# Fitting an antibody to the strands of LSm3

How does an antibody grip an oily patch bordered by charges and exposed backbone? Nonpolar side chains favor burial, while polar groups give up their water cheaply only when offered another partner. This site on U6 snRNA-associated Sm-like protein LSm3 makes both demands.

Target sequence: MATSEGAGDHVQEATVEEPLDLVRLCLDEKIYVKMRHDRELTGTLFAYDQHLNMILGDVHETITVTEVDSETYEEMYKETKRTIPMLFVRGDGVILISPPTRA

Starting antibody Fv: VH: EVQLVQSGAEVKKPGESLKISCKGSGYDLDPLPIGWVRQMPGKGLEWMGLIFLGFDYTEYSPSFQGQVTISADKSITTAYLQWSSLKASDTAMYYCARLDTDPYIGLDSWGQGTLVTVSS VL: DIVMTQTPLSSPVTLGQPASISCRSSQSLVYDDGNSYLSWLQQRPGQPPRLLIYEVSNRFSGVPDRFSGSGAGTDFTLKISRVEAEDVGVYYCMQFQSMPITFGGGTKVEIK

Co-folded model of the target and the binder:
Amino acid sequence: MATSEGAGDHVQEATVEEPLDLVRLCLDEKIYVKMRHDRELTGTLFAYDQHLNMILGDVHETITVTEVDSETYEEMYKETKRTIPMLFVRGDGVILISPPTRA
Amino acid sequence: EVQLVQSGAEVKKPGESLKISCKGSGYDLDPLPIGWVRQMPGKGLEWMGLIFLGFDYTEYSPSFQGQVTISADKSITTAYLQWSSLKASDTAMYYCARLDTDPYIGLDSWGQGTLVTVSS
Amino acid sequence: DIVMTQTPLSSPVTLGQPASISCRSSQSLVYDDGNSYLSWLQQRPGQPPRLLIYEVSNRFSGVPDRFSGSGAGTDFTLKISRVEAEDVGVYYCMQFQSMPITFGGGTKVEIK
């Protein structure tokens, strides 16, 4: 006789209630992390805390440096890449976290 | 400066349990990874696994998976290595070491070692 | 697991002469970034290991400049340009390019 239809609707709308709930959904998934100083990381999220300190595995790091050619005045991209088996990431350097999109 | 201080030497009999400790001090230890390394008498170094203090995240070398338990108490910056039932073949020196991964330096600080002797 | 093979097993050296220790990995340690996460450790008699060299050729803090590392790919070398009495001990190469961390079998350096 009685139904709980109202509770069902609320559960659907409340799946993400805190900013860190989105990060929790990425546990054991590949994520993208944009850091300060043009440092970008992709790796598997093994752990995190409330300050966005994180442990990543199988990390691919790209650091981009923009230089200006003194003769042509053109901007030049220089990328350095590293593969890092395990990396502790300090949350105070994090700008953006997202799941990587399908290629 | 990072310092790692391990618990004292142990003399045990087969079948007994044991928990040894590695206490860290210095900046940026939490949640830094602490690894365990075994050195059997007259032999080389063997990686056992690691733990990130504060995250309760562990990885074991395949050779040691299920053979030991690595754990931590973040409140006292201490990592532990424990056996539920010691064997004579567990007789060895056990080191803890910090794995510094940013920049990727490696095992840059080592404890003094804990000698474990298991004999009947 | 990446197997690390050291040679020689023992290196007796006259005081003041050079020593050279080789380490070979079962898989290339060079990625597209050009880095190799290979370290050298020193273990003096009765002491814990200590880090000497990281990323093939970088001396760790407090390590004398008589120690140098080189190599690429699967072949790496630690050199001691002038062996001193305090250099007696066992030297290990170590990789942490891929988990689990693995060590070479060790090379004992001793004064003859």

The structures and binding effects described here are computed predictions, with no experiment behind them. Binder residues carry VH or VL, and residues without a prefix belong to the target. Numbering is sequential along each chain.

At the start, VH F52, VH F55 and VH Y57 in CDR-H2 cover a patch that includes F46, I55, M86 and F88, while VL meets the polar stretch from K81 to T83. Each mutant is built on and compared with the best design so far, called the reference.

## 1. VL N35K

VL N35, in CDR-L1, only grazes K81 and R82. True or false: swapping it for lysine would boost affinity?

False; predicted affinity stays level, and the reference stands. The lysine finds no steady partner, which may be why an extra positive charge is tolerated near two basic residues.

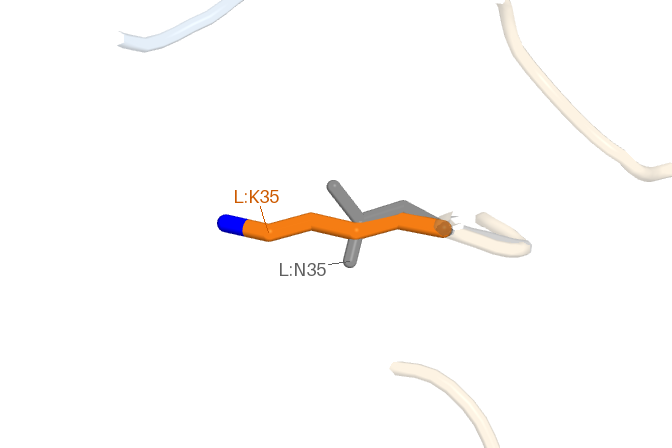
VL N35K appears with the old binder laid onto the new pose, the old side chain gray and the new one orange; target residues, blue in other close-ups, are too distant to draw. Here and below, any dashes link polar atoms that lie close in one sampled model; the description keeps to bonds found in a majority of the models.

## 2. VH P31D and VL D33S

VH P31, in CDR-H1, rests on F88. VL D33 lies against K81 and R82 and hydrogen-bonds to the T83 backbone. Would you keep or drop a mutant with aspartate and serine in their respective places?

Keep it; predicted binding improves, making this the reference. VH D31 still touches F88 and adds a salt bridge to R90. VL S33 bonds to both the side chain and backbone of T83, and VL N35 also reaches that backbone. Either swap could supply the gain.

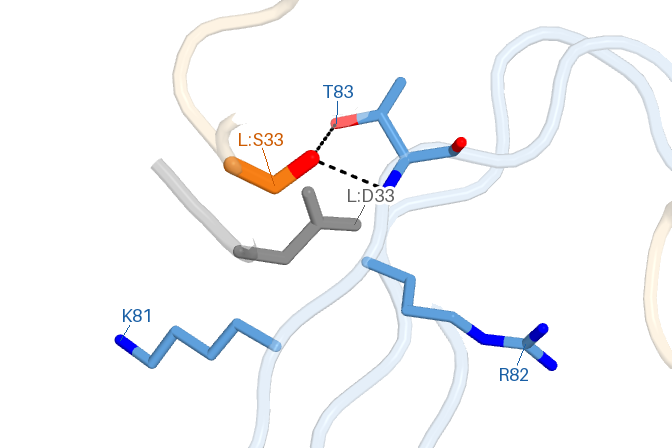
VL D33S is shown with target K81, R82 and T83.

## 3. VH Y57A

VH Y57 covers F46, A47 and I55. Imagine a mutant that differs only by alanine here. How would its affinity compare?

Predicted affinity is lower, so tyrosine stays. Alanine just brushes I55, suggesting that a methyl group leaves too much of this nonpolar surface uncovered.

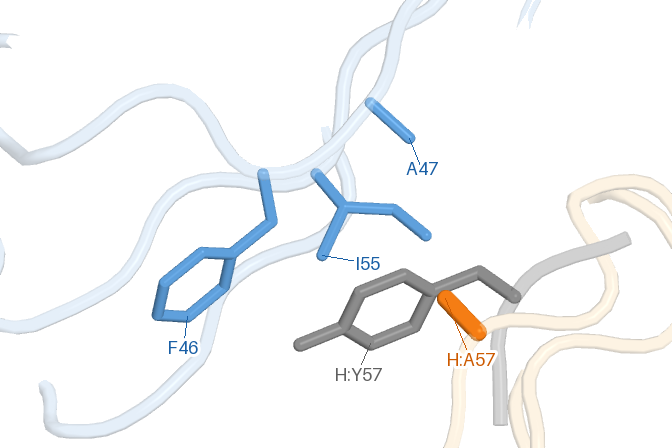
VH Y57A is shown with target F46, A47 and I55.

## 4. VH L50I

VH L50, in CDR-H2, leans on M86. Would isoleucine be expected to raise or lower binding?

Neither; modelled binding is about unchanged, and leucine remains. Isoleucine branches closer to the backbone and makes no lasting contact, so this particular touch on M86 seems dispensable.

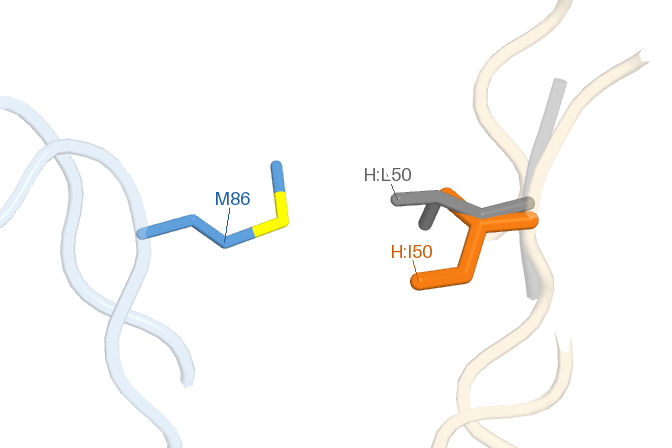
VH L50I is shown with target M86.

## 5. VH F52W and VL Y37H

VH F52 nestles against I55, M86 and F88. VL Y37, in CDR-L1, touches P85 and bonds to the T83 backbone. Will the target be bound less tightly once they become tryptophan and histidine?

Yes, less tightly in the prediction, and both swaps are discarded. The new rings keep the same partners, but VL S33 and VL N35 lose their bonds to the T83 backbone. Changed ring sizes may shift the fit, though this pair alone cannot show which swap matters.

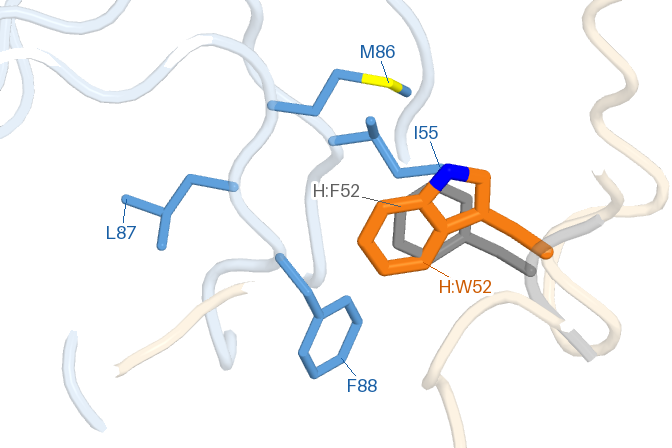
VH F52W is shown with target I55, M86, L87 and F88.

## 6. VH G54Y

VH G54, in CDR-H2, has no side chain and no steady contact. Would a tyrosine mutant be preferred over the reference?

Yes, it is predicted to bind better and becomes the reference. Tyrosine lies against D49, N53 and F88 and hydrogen-bonds to the first two. A ring tipped with a hydroxyl probably suits this boundary between oily and polar surfaces.

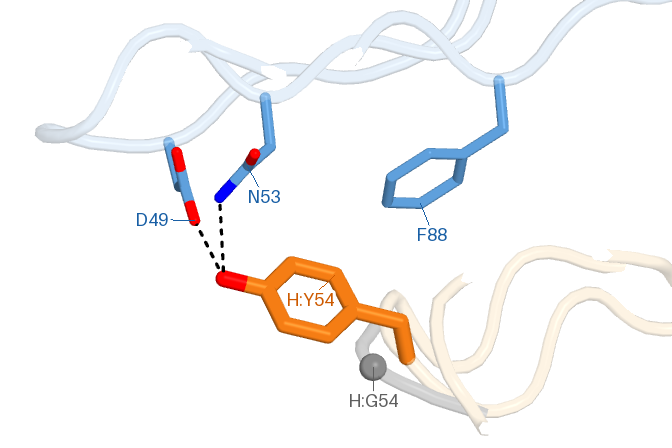
VH G54Y is shown with target D49, N53 and F88.

## 7. VL Y37H

VL Y37 still touches P85 and bonds to the T83 backbone. True or false: histidine here, on its own, would boost affinity?

False; computed affinity stays level, and tyrosine is retained. Histidine gives up P85 but preserves the hydrogen bond. This points to the bulky VH F52W as the likelier problem in mutant 5, although the reference has changed since then.

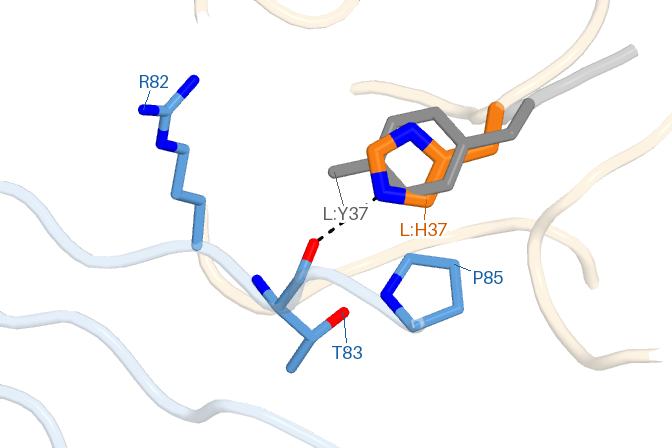
VL Y37H is shown with target R82, T83 and P85.

## 8. VH D31F and VH P103D

VH D31 now only skims F88, and VH P103, in CDR-H3, has no stable partner. Would you keep or drop a mutant that makes the first phenylalanine and the second aspartate?

Keep it; modelled binding improves, and both swaps enter the reference. VH F31 lies against F88 and R90. VH D103 makes no steady contact, but its neighbor VH Y104 gains a hydrogen bond to E61. Either the new ring or an adjusted loop could be responsible.

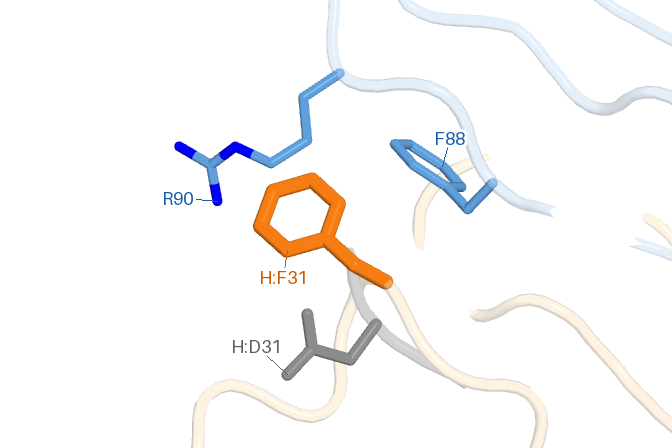
VH D31F is shown with target F88 and R90.

## 9. VH F31D

Imagine returning only VH F31, which rests on F88 and R90, to aspartate. How would affinity compare?

Predicted affinity is comparable, so phenylalanine stays. Aspartate touches both residues and forms a salt bridge with R90, apparently a fair trade for the ring. That makes VH P103D the likely source of the previous gain, perhaps because replacing proline lets CDR-H3 settle differently.

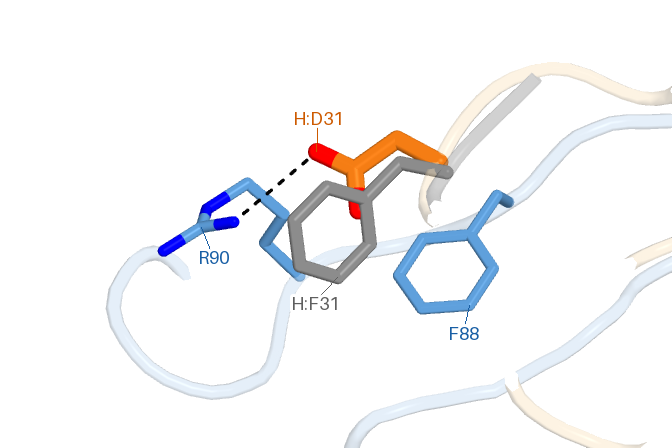
VH F31D is shown with target F88 and R90.

## 10. VH F31Y and VL Y31Q

VH F31 contacts F88 and R90, while VL Y31, in CDR-L1, hardly reaches T83. Would tyrosine at the first and glutamine at the second raise or lower binding?

Neither, by the prediction, and the reference stands. VH Y31 keeps both partners. VL Q31 bonds to the side chain and backbone of T83, while VL M99 loses touch with M86. The new hydrogen bonds may do little more than replace bonds to water.

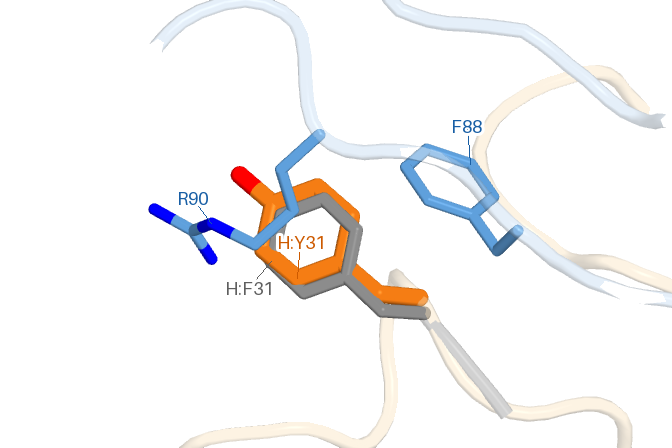
VH F31Y is shown with target F88 and R90.

## 11. VH D102E

VH D102, in CDR-H3, makes glancing contact with L87 and F88. Will the target be bound less tightly after a swap to glutamate?

No, about equally tightly in the model, and aspartate remains. The longer acid still only skims those residues, so its extra reach seems to buy nothing.

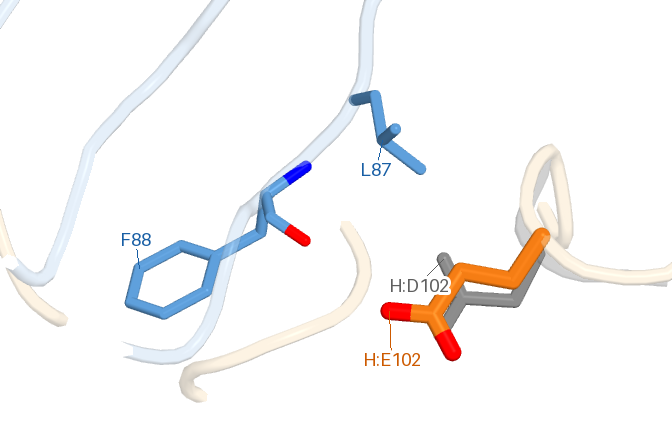
VH D102E is shown with target L87 and F88.

## 12. VH F31P and VL N35D

VH F31 covers F88 and R90, and VL N35 lightly touches R82 and T83. Would a mutant with proline and aspartate, respectively, be preferred?

No, the reference is predicted to bind better. VL D35 gains a salt bridge to R82 and a bond to the T83 backbone, but VH P31 loses R90. Hydrogen bonds from VH T101 to the M86 backbone and from VH Y104 to E61 also vanish. The VH losses may outweigh the VL gains, though neither swap is tested alone.

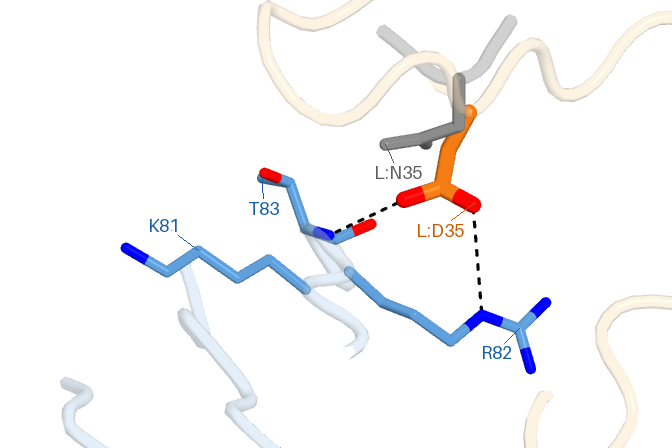
VL N35D is shown with target K81, R82 and T83.

## 13. VL Y31H

VL Y31 has only a faint contact with T83. True or false: histidine would boost affinity?

False; predicted affinity holds level, and tyrosine stays. Histidine touches T83 and hydrogen-bonds to it. As with glutamine, the bond may only repay the cost of displacing water.

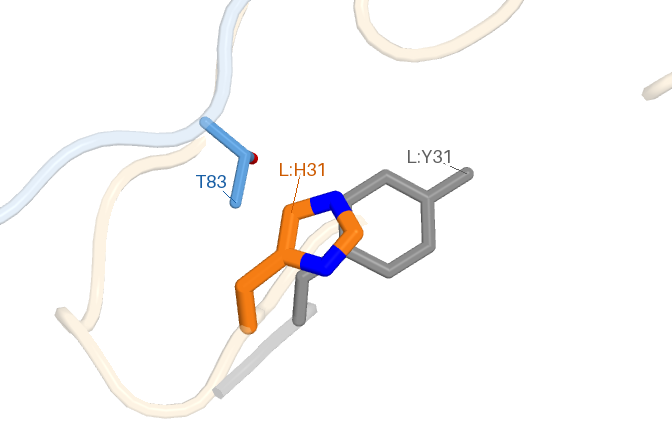
VL Y31H is shown with target T83.

## 14. VH F31W and VH Y54K

VH F31 meets F88 and R90, while VH Y54 bonds to D49 and N53 and leans on F88. Would you keep or drop a mutant that makes them tryptophan and lysine?

Drop it; predicted binding suffers badly. Tryptophan keeps both partners, but lysine retains only F88 and forms no salt bridge with D49. Elsewhere, VL E55 loses its bridge to R82, and VH Y104 trades its bond to E61 for one to R82. Losing VH Y54 is the likelier cause, but tryptophan's bulk could contribute.

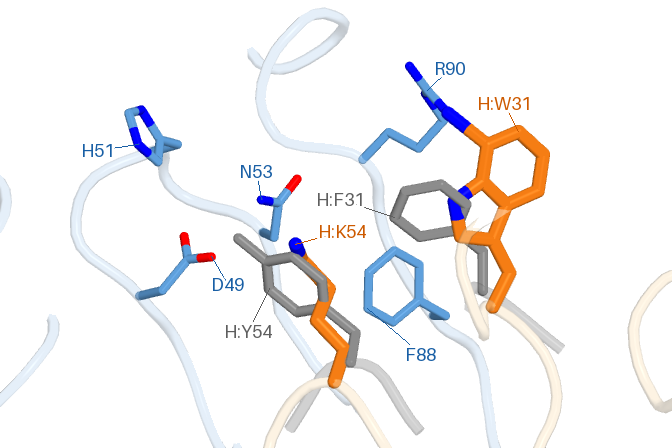
VH Y54K and VH F31W are shown with target D49, H51, N53, F88 and R90.

## 15. VH E59L

VH E59, in CDR-H2, sits against M86. Imagine changing only this residue to leucine. How would affinity compare?

Computed affinity is roughly unchanged, so glutamate stays. Leucine also meets M86, while VH L50 loses that contact, so coverage of the methionine may simply be redistributed.

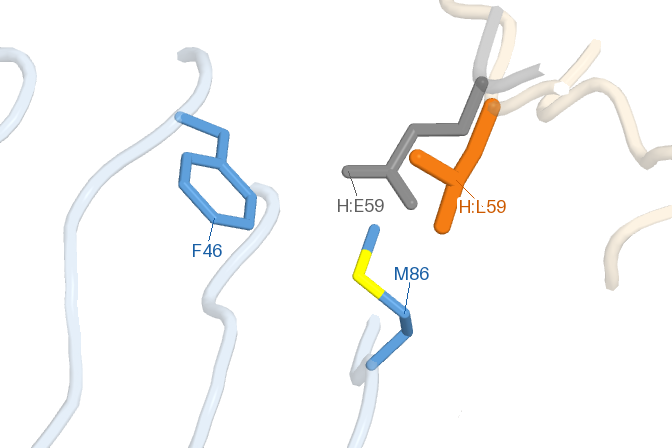
VH E59L is shown with target F46 and M86.

## 16. VH F55R

VH F55 sits among A47, Y48, D49, N53, M54, I55 and F88. Would arginine be expected to raise or lower binding?

Lower it, and sharply, according to the prediction; phenylalanine stays. Arginine touches A47 and D49 and bonds to the Y48 backbone, but leaves N53, M54, I55 and F88. A flexible, charged chain seems a poor substitute for a snug nonpolar ring.

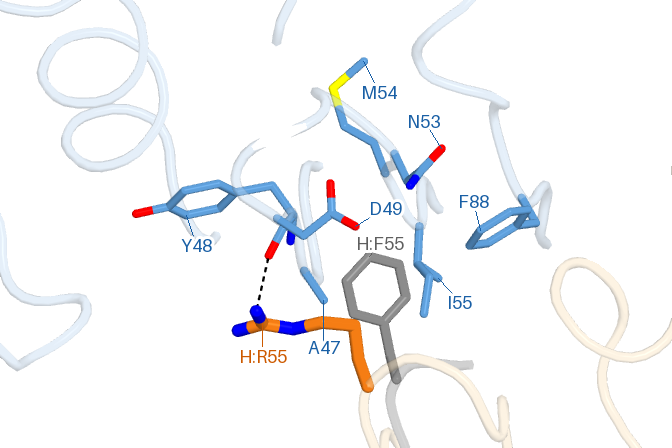
VH F55R is shown with target A47, Y48, D49, N53, M54, I55 and F88.

## What LSm3 wants from a binder

The best design is mutant 8, which carries VH P31F, VH G54Y, VH P103D and VL D33S relative to the start. It is predicted to bind far better than the starting antibody, with moderate confidence in the modelled interface.

Final sequence: VH: EVQLVQSGAEVKKPGESLKISCKGSGYDLDFLPIGWVRQMPGKGLEWMGLIFLYFDYTEYSPSFQGQVTISADKSITTAYLQWSSLKASDTAMYYCARLDTDDYIGLDSWGQGTLVTVSS VL: DIVMTQTPLSSPVTLGQPASISCRSSQSLVYDSGNSYLSWLQQRPGQPPRLLIYEVSNRFSGVPDRFSGSGAGTDFTLKISRVEAEDVGVYYCMQFQSMPITFGGGTKVEIK

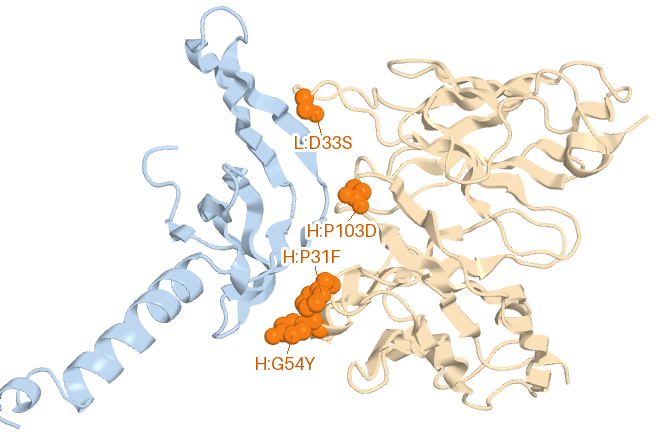
The final complex shows the target in pale blue and the binder in pale orange, with side chains that differ from the start as orange spheres.

The predictions favor an aromatic CDR-H2: phenylalanine at VH 55 against I55 and F88, tyrosine at VH 57 over F46, and tyrosine at VH 54 bonding to D49 and N53. Phenylalanine appears to suit VH 52 better than tryptophan. Near F88 and R90, VH 31 accepts phenylalanine, tyrosine or aspartate, while aspartate at VH 103 seems to help indirectly.

Along the polar edge, the favored design pairs VL E55 with R82 and a hydrogen-bonding ring at VL 37 with the T83 backbone. It also has serine at VL 33, whose separate contribution is unknown. Extra hydrogen bonds from VL 31 bring no predicted gain.

The predictions argue against trimming VH 57 to alanine and strongly against arginine at VH 55. Lysine at VH 54 and proline at VH 31 also look unfavorable, though that evidence comes only from paired swaps.